# Side-chain swaps in a minibinder for a class B sortase

The target was a class B sortase from Catenibacterium.

Target sequence: INEDIIGWIYIPNTNIDYALLKGKTNDTYIHTNYEKKYSFGGSIFLDEDNNASLTDSNTIIYGHNMKNGAMFANIKKFADHDYFINHPKVYIYLPDGSINVYSVYSTKIIDARSDYYLKDIDYASYVANAKSSAKQSRDVDTQNGAPLLLLSTCYAPDTTTRSVLFARLEKNVK

Starting binder: MREELLEALRELVDSGINLEDVKIKEIKVDDQIVYSAEFTSDGKRFVLYAFRNELTGRIVIALFQR

This is the structural model for those sequences.
Amino acid sequence: INEDIIGWIYIPNTNIDYALLKGKTNDTYIHTNYEKKYSFGGSIFLDEDNNASLTDSNTIIYGHNMKNGAMFANIKKFADHDYFINHPKVYIYLPDGSINVYSVYSTKIIDARSDYYLKDIDYASYVANAKSSAKQSRDVDTQNGAPLLLLSTCYAPDTTTRSVLFARLEKNVK
Amino acid sequence: MREELLEALRELVDSGINLEDVKIKEIKVDDQIVYSAEFTSDGKRFVLYAFRNELTGRIVIALFQR
């Protein structure tokens, strides 16, 4: 068993259905699969500075934009209105026996160097900025400051732009 | 899905893994039911999930160490 597996991420009715890994750095799983062997597509992995418990104010998860549609290649499809409204939830199955349910609230293209990748954030301004000029967005309940989730395509040498999906924790089910 | 979870547990036993203190539960998540099993093996605690990928029809069996 790979001890770096910290959960399983699933978006219903999409190809996103993968083990979620955390290595020591963001380079550990960029081209390494869950068996710790070379893979061009790598793994879906948690940001090096996030807690594996997913309790940070903003949790960042990365995956490659694969030409064959694997990994996070289909994040860009959320820019389509029908796709956005038909895929409203992200599920993360956790080792403690619980499931985190996140509600998707925005999708757009952002710069990899942007403040959207900060882990300690001002909740209200982050959410407002995430919805600003979004390709698709919906209203979210802004009470209580629930943990936020960013699903992002990986860094590529020729571009700093990333397709992203913004979500917030709706509930933890046991 | 409960049967698929039980088969996954049986496959672990058949491969030589000792299962102790097995607890199976049904988790109702939105409009889905997910089955999980928690168990101890060699002093370590594990969680096993079974659910269906609605797009592909595939059964996902995910095993974690707690």

All structures and binding changes described here were computed predictions, not measurements.

## 1. R66E

The binder's terminal Arg66 lay against the target's Asp96 and hydrogen-bonded to its backbone. Swapping in glutamate was predicted to leave binding about equally good, so the starting sequence remained the best design so far. Glu66 kept the packing without the hydrogen bond, which suggested that the bond mattered little.

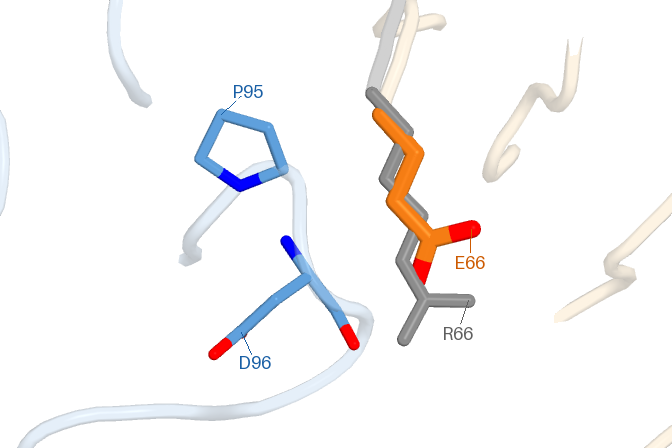
R66E near target Pro95 and Asp96, with the old side chain gray, the new one orange and target residues blue. Here and below, any dashes link polar atoms that lie close in one sampled model; only those that persist from model to model count as bonds in the text.

## 2. I27R

Ile27, on the binder's first strand, touched target Ile99, Val173 and Lys174. The prediction for this mutant was little change, and it was not kept. Arg27 still packed against Lys174 and hydrogen-bonded to the backbones of Gly97 and Val173, perhaps offsetting the lost hydrophobic contact.

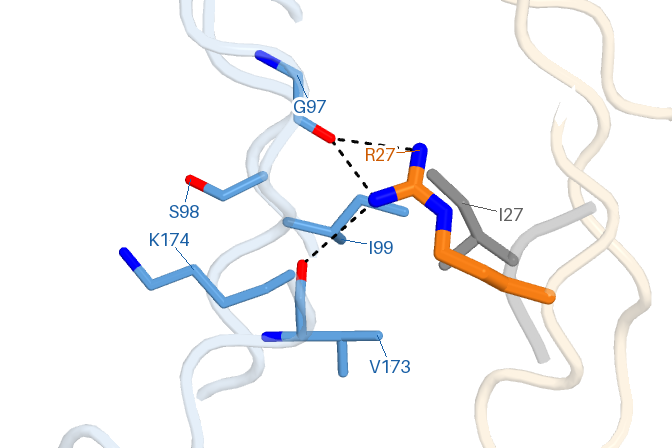
I27R beside target Gly97, Ile99, Val173 and Lys174.

## 3. K25D+V34M

Binder Lys25 grazed target Gly97 and Lys174, while Val34, on the second strand, rested on Tyr93 and Ile99. The variant showed reduced predicted binding and was dropped. It could not be placed reliably on the target, leaving no contacts to implicate either swap.

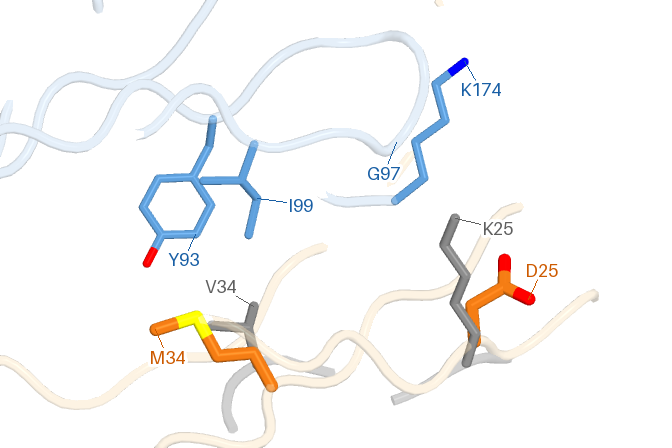
K25D+V34M with target Tyr93, Gly97, Ile99 and Lys174.

## 4. Y49N+L63N

Tyr49, on the binder's third strand, packed against target Tyr93, Leu94, Gly97 and Ile99 and hydrogen-bonded to the nearby backbone. Leu63, on the fourth, touched target Ile1. By prediction, the pair probably impaired binding, and it was discarded. No dependable complex emerged, though two small amides would plausibly have covered these nonpolar surfaces poorly.

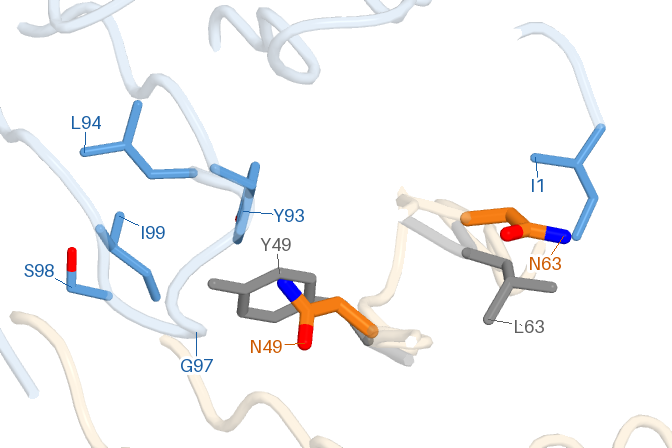
Y49N+L63N with target Ile1, Tyr93, Leu94, Gly97 and Ile99.

## 5. V29Y+A62W

Binder Val29 contacted target Tyr91 and Val173, and Ala62, on the fourth strand, contacted Trp8. The double substitution reduced predicted affinity and was set aside. The binding arrangement became uncertain. Either large ring might have crowded the interface.

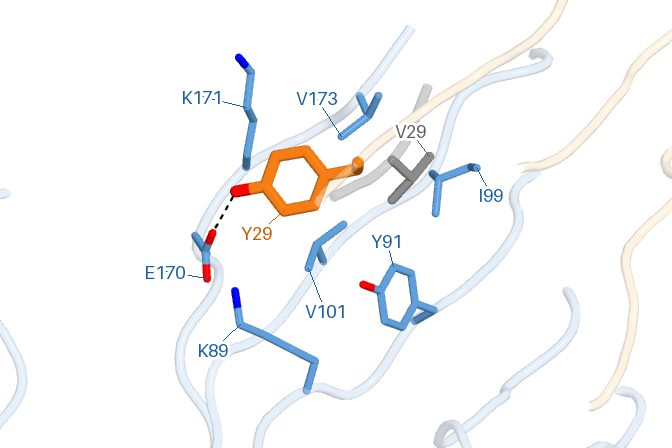
V29Y among target Lys89, Tyr91, Val101 and Val173.

## 6. A62R

This mutant changed only the binder's Ala62, which faced target Trp8. Modelled with the target, it seemed a weaker binder and was not retained. No trustworthy placement was found, but burying a long, charged side chain against an aromatic surface may have been costly.

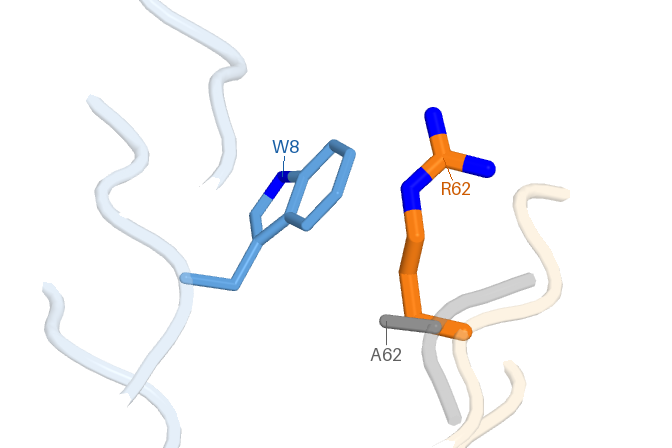
A62R opposite target Trp8.

## 7. N53Y

Asn53, on the binder's third strand, touched target Tyr10 and hydrogen-bonded to Asp17. Swapping in tyrosine was predicted to leave a weaker binder, so asparagine stayed. The complex was too uncertain to interpret, although the ring may have been too bulky for a site that suited a compact amide.

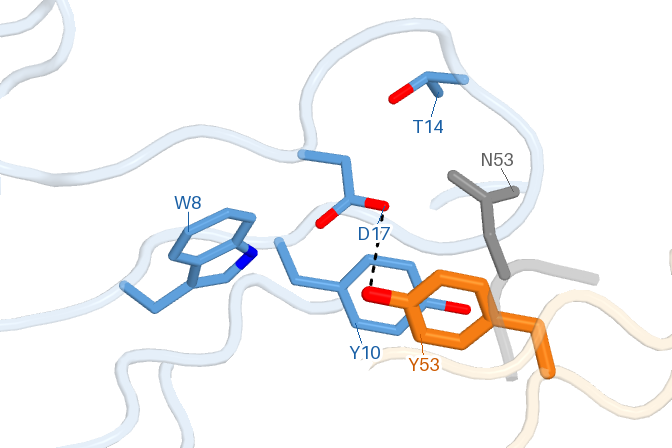
N53Y near target Trp8, Tyr10, Thr14 and Asp17.

## 8. Y49F+F64L

The hydroxyl-bearing binder Tyr49 hydrogen-bonded to the target backbone at Leu94, Gly97 and Ser98. Phe64, on the fourth strand, lay against target Ile5, Gly7, Trp8 and Pro95. The predicted call was greatly enhanced binding, and this mutant became the best design so far.

Phe49 gave up the hydrogen bonds but kept its packing on Tyr93, Gly97 and Ile99. Leu64 met Gly7, Tyr93, Leu94 and Pro95. Removing a hydroxyl and trading a rigid ring for a smaller, branched side chain may have let the strands settle more snugly, but neither swap could be credited alone.

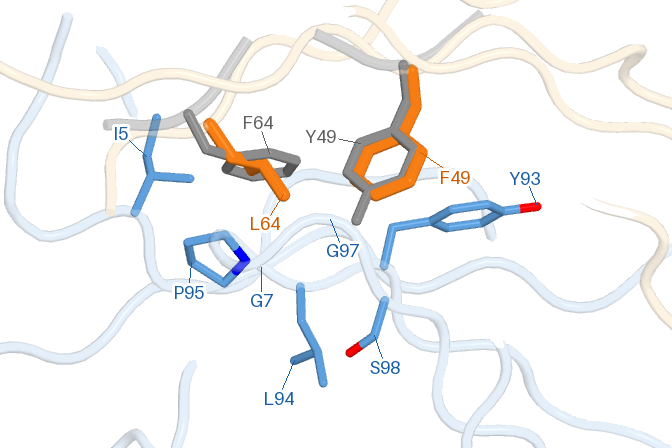
Y49F+F64L with target Gly7, Tyr93, Leu94, Pro95 and Gly97.

## 9. V34D+L63I

In the design carrying Phe49 and Leu64, binder Val34 touched target Tyr93 and Ile99, and Leu63 touched Ile1. The variant showed weaker computed binding and was dropped. Asp34 hydrogen-bonded to Tyr93 but lost Ile99, while Ile63 scarcely reached Ile1. The new polar contacts, including a salt bridge from binder Arg58 to target Asp17, apparently did not repay the lost packing.

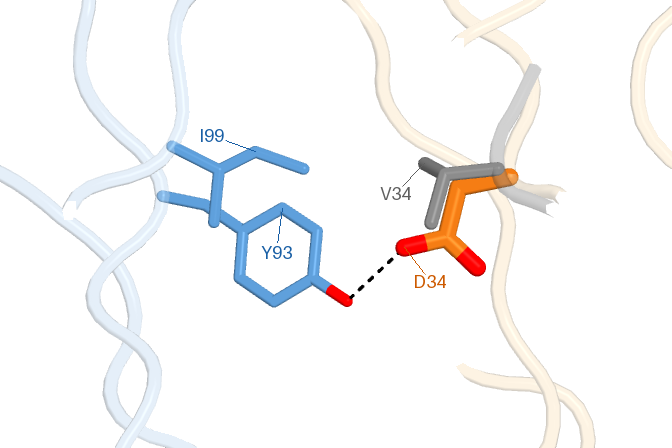
V34D beside target Tyr93 and Ile99.

## 10. I27A+R52H

Binder Ile27 rested on target Ile99 and Lys174, and the backbone of binder Arg52 hydrogen-bonded to Tyr10. The pair probably impaired binding severely, as modelled, and was rejected. Ala27 only brushed Val173 and Lys174. His52 preserved its backbone bond, but binder Glu54 lost its own to Tyr10. Since arginine had been tolerated at 27, alanine was perhaps too short, although His52 could also have been responsible.

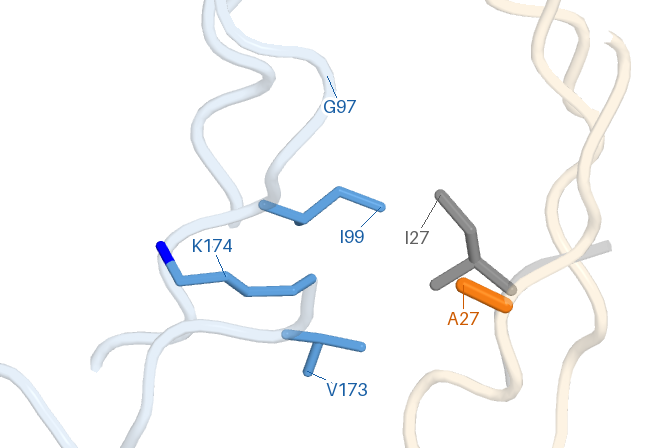
I27A facing target Ile99, Val173 and Lys174.

## 11. N53Y+L55T

Binder Asn53 hydrogen-bonded to target Asp17, while Leu55, in the following loop, lay on Asn13 and Thr14. These substitutions sharply reduced predicted affinity and were not kept. Tyr53 packed against Tyr10 and still bonded to Asp17, and Thr55 made a backbone hydrogen bond to Asn13 but left Thr14. Binder residues 52 and 54 both lost their backbone bonds to Tyr10. The ring may have displaced this edge, consistent with its earlier result alone.

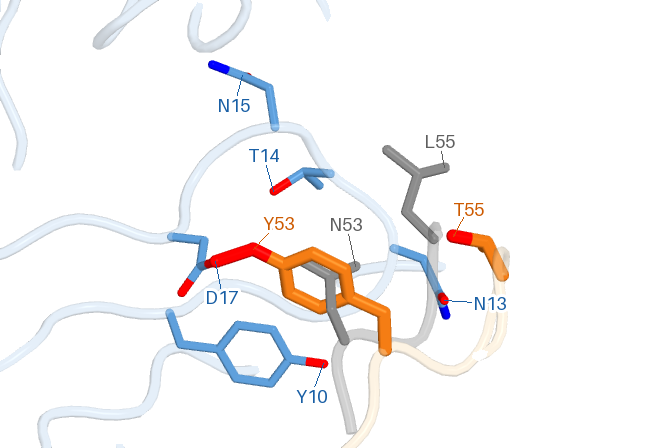
N53Y+L55T with target Tyr10, Asn13, Thr14 and Asp17.

## 12. R66E

In the best design so far, binder Arg66 touched target Asp96, bonded to its backbone and sat near the like-charged Lys174. The modelled mutant seemed no different as a binder, so arginine remained. Glu66 packed against Pro95 and Asp96 without the hydrogen bond, again suggesting that the terminal charge mattered little.

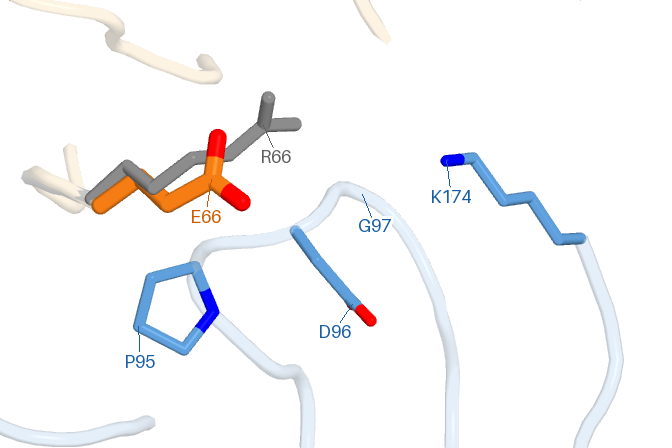
R66E near target Pro95, Asp96 and Lys174.

## 13. A62F

Binder Ala62 offered target Trp8 only a methyl group. Swapping in phenylalanine was predicted to give a stronger binder, which became the best design so far. Phe62 reached both Trp8 and Tyr93, apparently outweighing a few lost contacts, such as that of binder Phe49 with target Ile99.

An uncharged ring probably suited this aromatic patch better than arginine had. The earlier tryptophan was larger and came with V29Y. Both of those mutants also still had Phe64, which may have left less room.

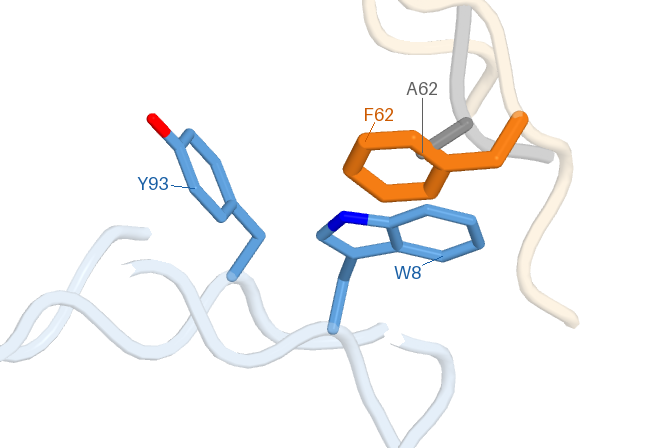
A62F with target Trp8 and Tyr93.

## 14. F51R

Phe51, on the binder's third strand, contacted target Trp8, Tyr10 and Tyr93. The prediction was essentially unchanged binding, and phenylalanine was retained. Arg51 lost Trp8 but lay along Tyr10, hydrogen-bonded to Tyr93 and formed a salt bridge with Asp17. With an acidic partner in reach, polar contacts seemed able to replace aromatic packing.

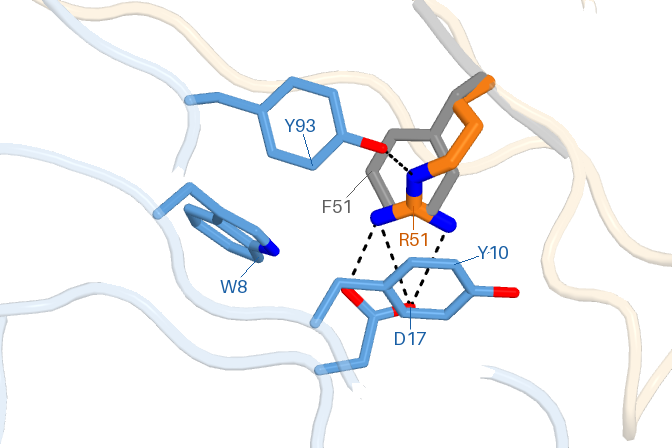
F51R among target Trp8, Tyr10, Asp17 and Tyr93.

## 15. V47I+L63V

Binder Val47 sat against target Pro95 and Gly97, and Leu63 against Ile1. The variant showed reduced predicted binding and was discarded. Ile47 found no new partners, while Val63 made only marginal contact with Ile1. Like isoleucine before it, valine may have lacked leucine's reach, though position 63 was never changed alone.

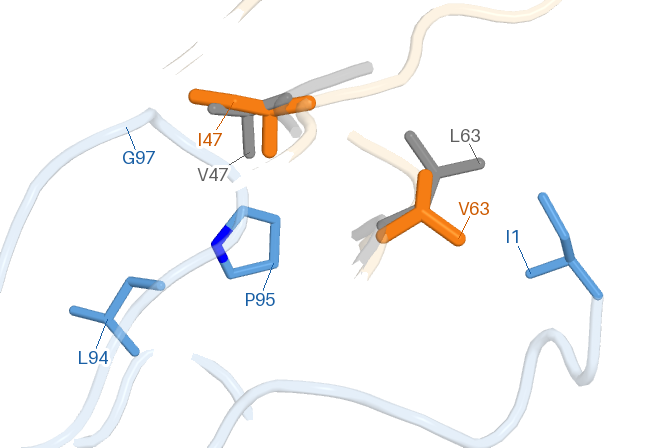
V47I+L63V with target Ile1, Pro95 and Gly97.

## 16. F49H+Q65A

Binder Phe49 packed against target Tyr93 and Gly97, whereas Gln65 just skimmed Glu3 and Pro95. The pair probably impaired binding, according to the prediction, and was dropped. His49 kept both partners and added a hydrogen bond to the Leu94 backbone, and Ala65 only grazed Pro95. These contacts did not explain the decline, though burying a polar ring may have cost more than its bond returned.

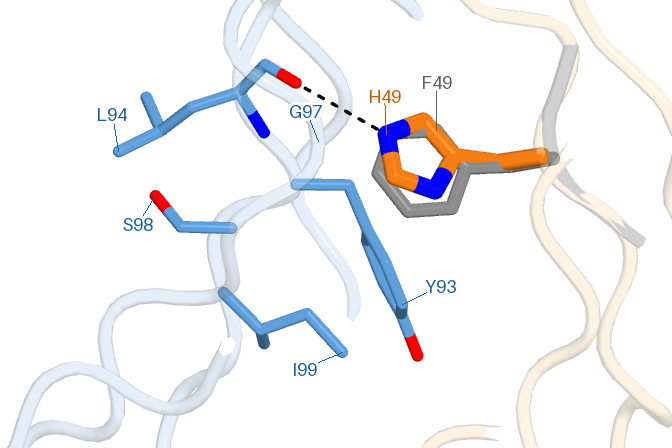
F49H near target Tyr93, Leu94 and Gly97.

## 17. F51I+L55P

Binder Phe51 spanned target Trp8, Tyr10 and Tyr93, and Leu55 touched Asn13. The substitutions lowered computed affinity and were not adopted. Ile51 lost Trp8 without gaining the salt bridge that arginine had made. Pro55 still touched Asn13 but may have strained the loop, so either swap could have been at fault.

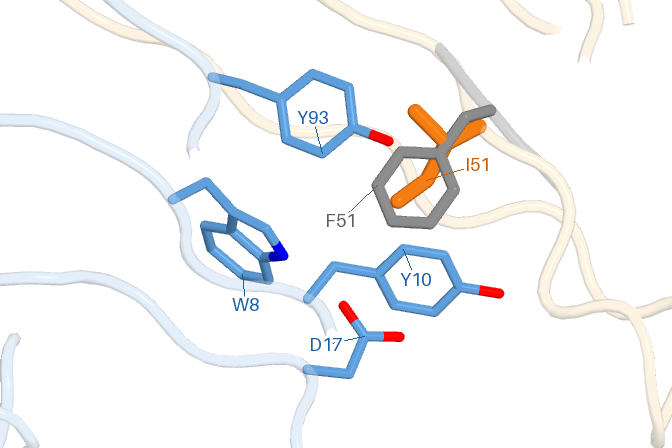
F51I among target Trp8, Tyr10, Asp17 and Tyr93.

## What the target favored

The best design overall carried Y49F+A62F+F64L. It was predicted to bind far better than the starting design, with a confidently modelled interface.

Final binder: MREELLEALRELVDSGINLEDVKIKEIKVDDQIVYSAEFTSDGKRFVLFAFRNELTGRIVIFLLQR

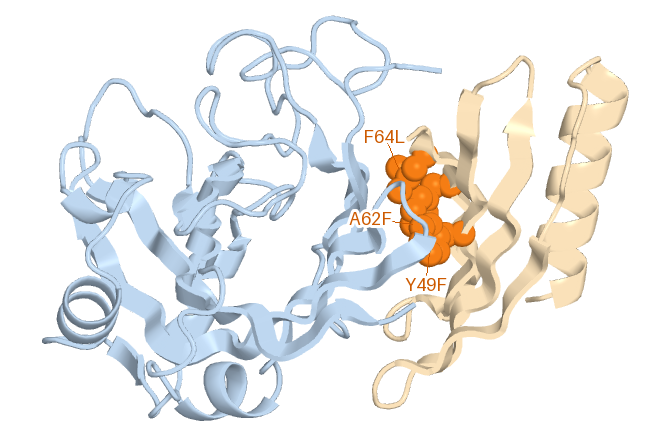
The final complex, with the target pale blue, the binder pale orange and the changed side chains as orange spheres.

The predictions favored a nonpolar binder face over the target's Trp8, Tyr93 and Leu94–Gly97 stretch: phenylalanine at 49 and 62, leucine at 64, and valine at 34 and 47. Binder position 51 took either phenylalanine or an arginine able to reach target Asp17.

At the margins, they favored binder Leu63 against target Ile1, isoleucine or arginine at 27, and the compact Asn53 bonded to Asp17. Binder Val29 against target Tyr91 and Val173, and the salt bridges from binder Asp30 to target Lys89 and Lys171, were present in both the first and final designs, though Asp30 was never varied. Position 66 accepted either charge.

The predictions argued most directly against arginine at 62 and tyrosine at 53. Paired swaps also cautioned against asparagine or histidine at 49, aspartate at 34, alanine at 27 and replacing Leu63. Across these mutants, well-fitted nonpolar packing appeared to count for more than additional hydrogen bonds.